# Side-chain substitutions in a minibinder against a CHAD domain

The target was a bacterial CHAD domain-containing protein.

Target sequence: MGARARPCGSRPARPSSRCGHRPYAGGVGAVSQPPDAALAEWARELVERRLDDFELRRAAALERPHDVEALHDVRTRARRLRAALEDLRELVPEAEGWLRILKQLGRHTGAARDNDVLLARVEVYLRAARGTAHARLERIARRLRSRRRRLGERASEAIAQCVLAHDWGAA

Starting binder: SEEEEKEAEIAELAEEANEVAEELFALKEEFREYEAENMDNTDGEKDKEIEKEARRQFADIRKAHREIQKIERQIREIQ

Predicted structure:
Amino acid sequence: MGARARPCGSRPARPSSRCGHRPYAGGVGAVSQPPDAALAEWARELVERRLDDFELRRAAALERPHDVEALHDVRTRARRLRAALEDLRELVPEAEGWLRILKQLGRHTGAARDNDVLLARVEVYLRAARGTAHARLERIARRLRSRRRRLGERASEAIAQCVLAHDWGAA
Amino acid sequence: SEEEEKEAEIAELAEEANEVAEELFALKEEFREYEAENMDNTDGEKDKEIEKEARRQFADIRKAHREIQKIERQIREIQ
């Protein structure tokens, strides 16, 4: 069951015992916590999970620079991290700097990904092709494979340069 | 007295903030469940749908947070 569309306030809150949360206490008990501190902490935790996933995929892509899946995976996780940062930027101090760096990653890995998608399509056609059509598709595939090496080196450079600095690991 | 009226108004606003905080906690838990269900997806078309829903849930969470901020400002105005 997928998540339903939820207008603000239309879904009943879970019982407080099931939610396991503390009541808001802006003027009682839990003093000193700004009203948005819990939300900022939640946003940081969400972003941290997406960062960890991105860094795992970044490391894999650096170890396997010609692996189609590794490049696709790091790009997918970069997009997901960007989406969270764009929506939560007011709550995450690093967001603006990281968005600029992630945008550069996208710019400098896109050609390699486009080449991978096209080559995969050509190889499907090659399995069915005969005669002159096969020879043409084989020439196209060879050009794409050759170009991929250069594009892959450029992509690996961009992946290596995508350093998202933070001090979260000290905790 | 005027002080008693202010204290009652603040208490009422604090209770309202608690209700929104319960909603906010539930929304966060719902998002964690959604995230766990979909974290490992690699299908590009499905990924677009997953991210669209995630962004909708982000918006709901931010809205609840802004409602709490509004109530907190109202309390500060009375104090």

All structures and outcomes here came from computational prediction, and none was measured by experiment.

## 1. I61->L

The substitution I61->L, in the binder's second helix, was disfavored by the calculation. Isoleucine had rested against the target's W42, whereas the leucine variant could not be placed reliably. Since the two are isomers, side-chain shape probably mattered beside this ring.

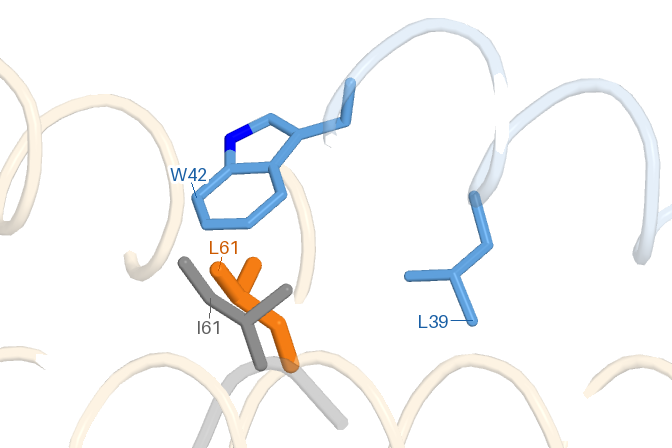
I61->L near target L39 and W42, with the old side chain gray, the new one orange and target residues blue. Throughout, dashed lines are the polar contacts of just the one model drawn; some don't hold up in repeat predictions, and the text doesn't count them.

## 2. E23->V

E23->V, in the first helix, gave a poorer predicted binder. The glutamate had made no lasting target contact, and with valine the binding mode became uncertain. Contacts offered no explanation, although valine's low helix propensity may have contributed.

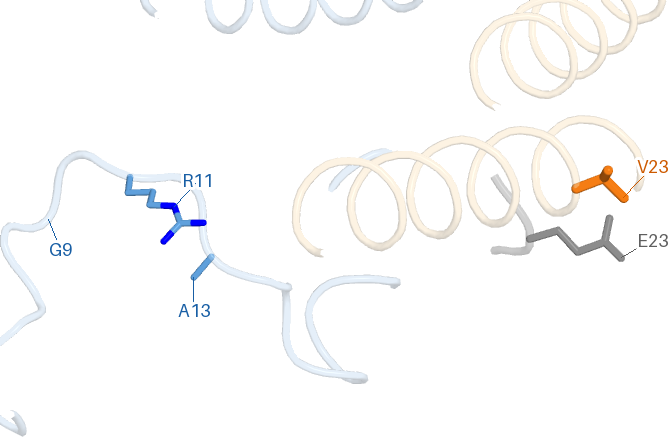
E23->V with target G9, R11 and A13.

## 3. A14->E

A14->E brought a predicted gain and became the reference, the design to beat. Alanine had lacked a consistent partner from its place in the first helix. Glutamate only grazed the target's Y24 and G27 as the binder shifted, too little contact to explain the result.

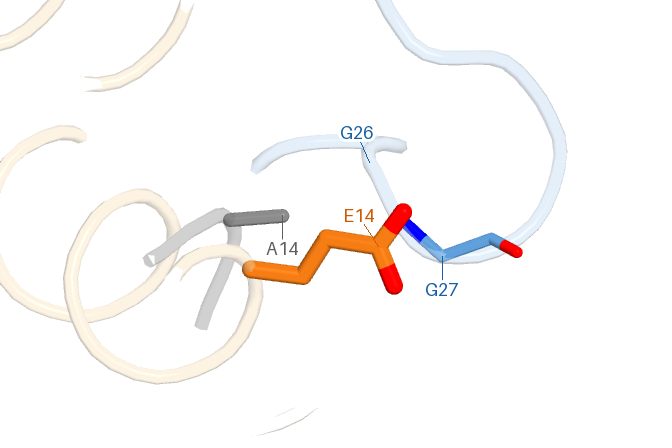
A14->E beside target G26 and G27.

## 4. F31->N

F31->N, in the first helix, was predicted to boost binding and was kept. Phenylalanine had lain against the target's L46, while asparagine only brushed L46 and R49. Binder E35 switched its salt bridge from target R49 to R50, binder M39 met target D53, and binder R62 paired with target E90. Removing the bulky ring may have let these neighbors settle.

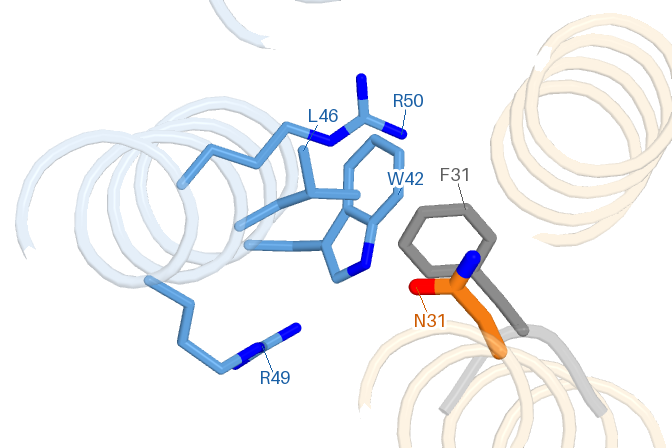
F31->N among target W42, L46, R49 and R50.

## 5. N18->G

N18->G left predicted binding essentially unchanged and was not adopted. The first-helix asparagine had leaned on the target's Y24 and hydrogen-bonded to its backbone; glycine scarcely reached it. Binder I68 picked up contact with Y24, and binder R62 lost its bridge to target E90. The hydrogen bond appeared dispensable.

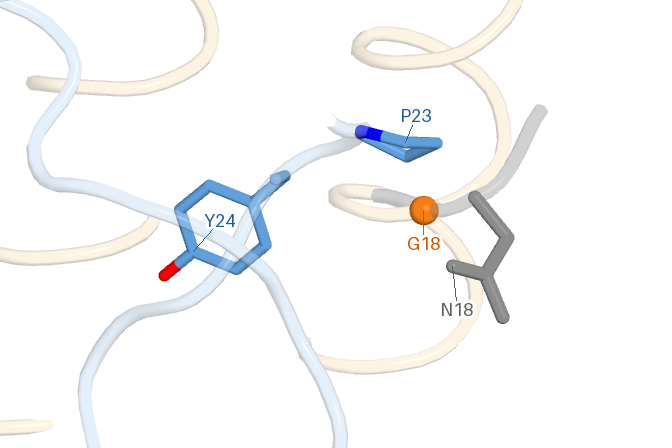
N18->G beside target P23 and Y24.

## 6. D47->L

The calculation favored D47->L, which became the reference. This second-helix aspartate had formed a salt bridge with the target's R80; leucine instead lay along R79 and R80, whose long hydrocarbon stems can accommodate a nonpolar partner. In the shifted complex, binder E51 took over the R80 bridge, binder D40 paired with target R77, and binder F58 reached target L88. The benefit plausibly came from added packing with charge pairing preserved.

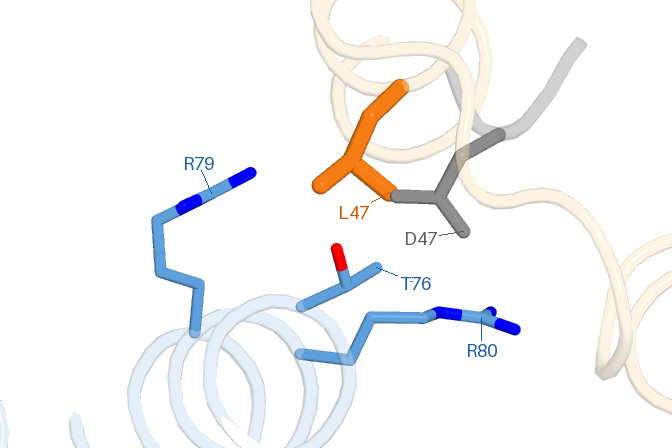
D47->L with target T76, R79 and R80.

## 7. E22->L

E22->L caused a large predicted loss. In the first helix, glutamate had just skimmed the target's R14, whereas leucine settled on target P15 and the binder moved. The new nonpolar contact may have encouraged a less favorable placement, but the contacts did not explain so steep a decline.

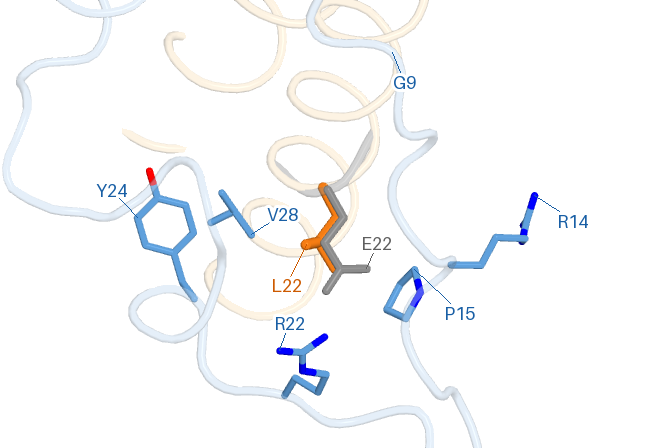
E22->L with target residues including R14, P15, R22 and Y24.

## 8. L24->F

L24->F made a better predicted binder and was carried forward. Leucine had found no stable partner, but the larger ring reached from the first helix to the target's A38 and L39, probably covering exposed nonpolar surface. With the accompanying shift, binder N31 packed against and hydrogen-bonded to target W42. Binder L47 exchanged target R80 for T76, and binder F58 left target L88.

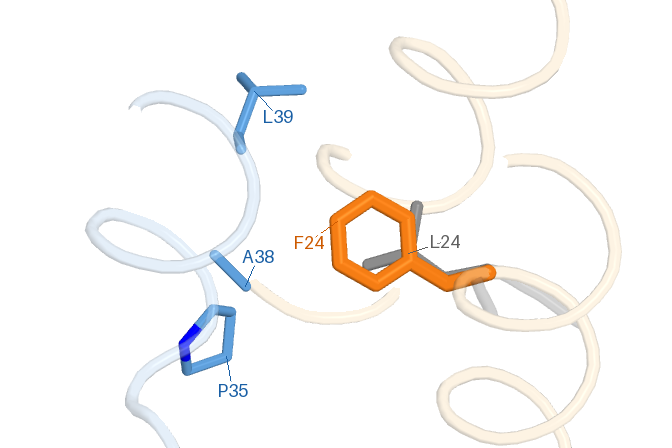
L24->F beside target P35, A38 and L39.

## 9. E72->W

E72->W, late in the second helix, was predicted to diminish binding. Glutamate had rested on the target's Y24; tryptophan lay against target P35 in an altered pose. Binder R32 gained contact with target R49, but binder A17 and N18 stopped packing against Y24, as did binder N31 against target W42. The large ring apparently cost more than it supplied.

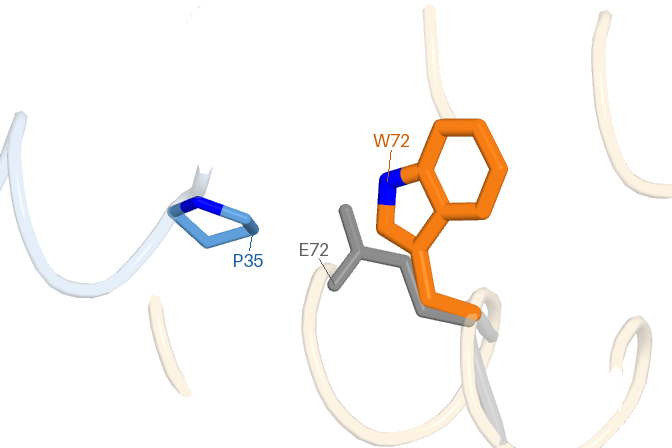
E72->W near target P35, with the old binder laid onto the new pose.

## 10. R55->Q

R55->Q was neutral in the calculation, so the reference stood. The second-helix arginine's salt bridge to the target's D87 gave way to simple packing by glutamine. As the binder shifted, its R32 formed a bridge with target E45, which may have compensated.

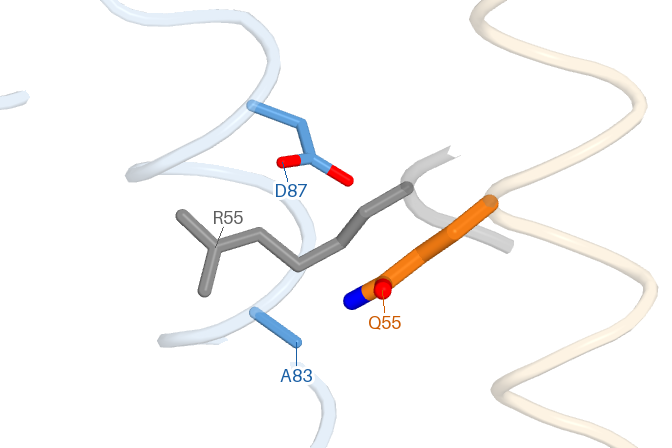
R55->Q with target A83 and D87.

## 11. E14->K

E14->K produced neither a predicted gain nor a loss, and glutamate stayed. It had only grazed the target's G27, and lysine held no persistent contact. Tolerance of charge reversal suggested that the benefit in step 3 did not depend on a negative charge.

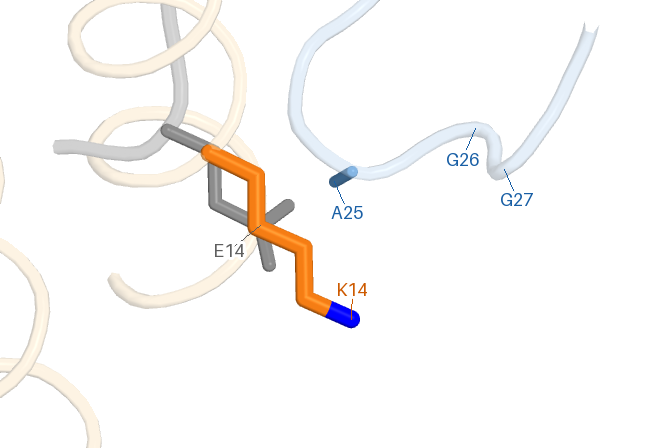
E14->K near target A25, G26 and G27.

## 12. R62->P

R62->P was strongly disfavored by the calculation. Arginine had hydrogen-bonded to the backbone of the target's D87 and paired with target E90; with proline, no dependable complex emerged. Proline lacks a backbone amide hydrogen and probably distorted the second helix, which carried much of the interface.

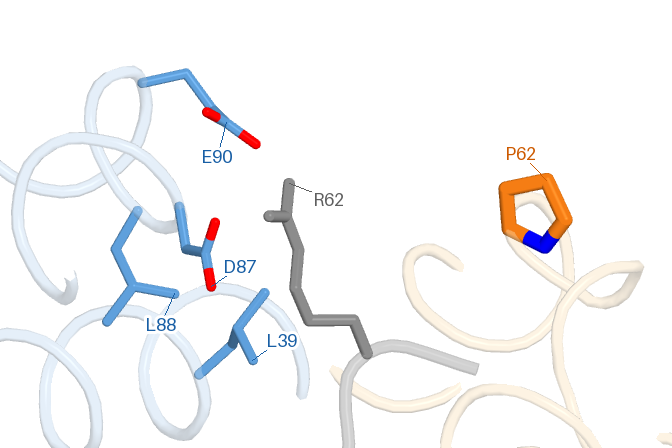
R62->P with target L39, D87, L88 and E90, the variant laid onto the earlier design's pose.

## 13. E51->Y

E51->Y resulted in a predicted loss. From the second helix, glutamate had bridged the target's R50 and R80 and touched A83; tyrosine merely packed against R80. The binder moved, its E14, E15 and N18 gaining contacts around target R22 and Y24, while its loop residues M39 and D40 lost contacts with target D53, R57 and R77. A neutral ring seemed a poor replacement for an acid between arginines.

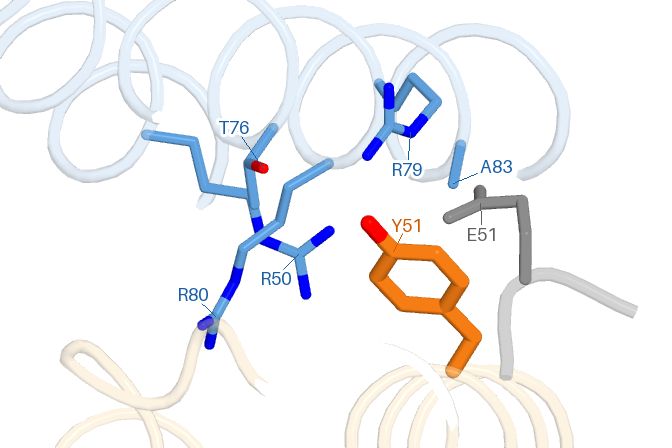
E51->Y with target residues including R50, R80 and A83.

## 14. R62->L

R62->L was favored by the calculation and replaced the reference. Leucine gave up arginine's polar links to the target's D87 and E90 and nestled against target L39 and L88. After the shift, binder F24, K28 and R55 gained packing with target P35, A38 and A83, respectively, while binder L47 left target T76 and binder Q69 lost its hydrogen bond to target D36. Nonpolar contact evidently suited this site, reinforcing the idea that proline's problem had been the backbone.

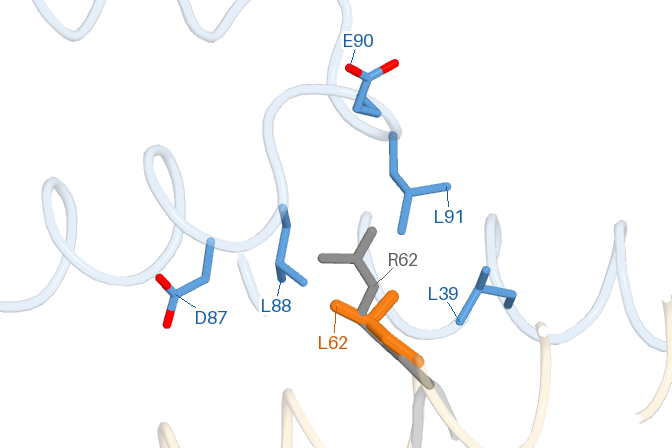
R62->L with target L39, D87, L88, E90 and L91.

## 15. I61->T

I61->T yielded a poorer predicted binder. Threonine still touched the target's W42, but the pose changed and binder E35 lost contact with target L46. Threonine keeps isoleucine's branching but is smaller and polar, so together with step 1, this suggested that both shape and nonpolar bulk mattered.

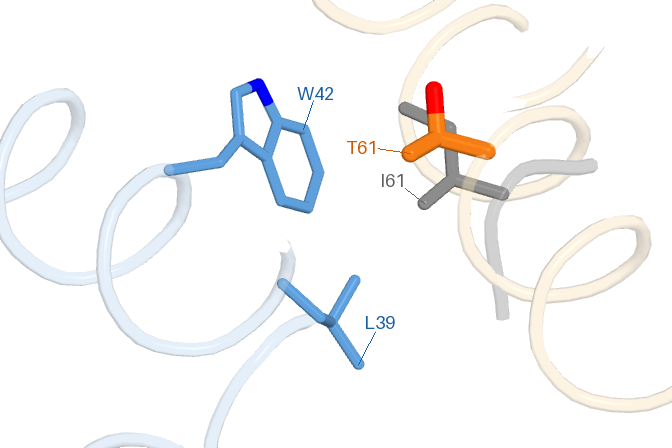
I61->T beside target L39 and W42.

## 16. E51->K

E51->K was predicted to weaken binding. Lysine kept the contact with the target's A83 but lost the bridges to R50 and R80, which probably repelled it. The repositioned binder's loop gained links to target R80 and R77 while losing another to R77, and binder F24 and K28 left target P35 and A38, respectively. As with tyrosine, removing the acid appeared costly.

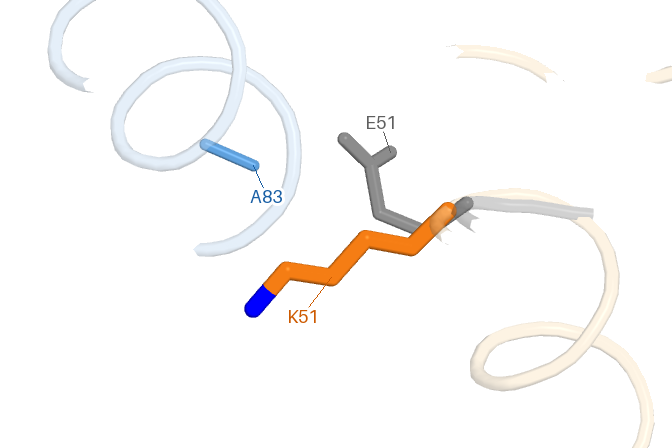
E51->K near target A83, with the old binder laid onto the new pose.

## What the predictions favored

The best design, from step 14, combined A14->E + F31->N + D47->L + L24->F + R62->L. It was a far better predicted binder than the start, with a confidently modelled interface.

Final binder: SEEEEKEAEIAELEEEANEVAEEFFALKEENREYEAENMDNTDGEKLKEIEKEARRQFADILKAHREIQKIERQIREIQ

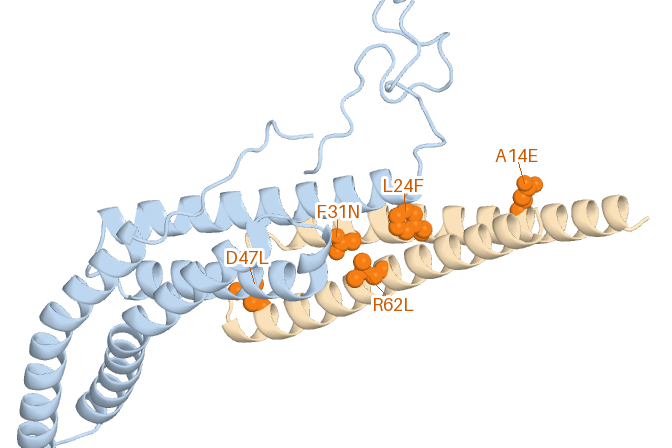
The final complex, with the target pale blue, the binder pale orange and side chains that differ from the start as orange spheres.

The predictions favored nonpolar coverage of the target's P35, A38, L39, W42, L46 and L88. The binder supplied this mainly through aromatic rings at 24 and 58, isoleucine at 61 and leucine at 62, with H65 also covering P35 and L39 and hydrogen-bonding to target D36. At binder position 31, a small polar side chain was preferred to phenylalanine and ultimately hydrogen-bonded to target W42.

The target's R50 and R80 called for an acid at binder position 51, supported by binder E35, while the binder's loop backbone hydrogen-bonded to target R77. Leucine was preferred to aspartate at binder position 47, although its direct contacts did not persist. Binder positions 14, 18 and 55 tolerated the alternatives tried in the neutral steps.

The calculations argued against proline within the second helix, replacing binder E51 or I61, and placing the tested hydrophobic residues at the binder's peripheral positions 22, 23 and 72.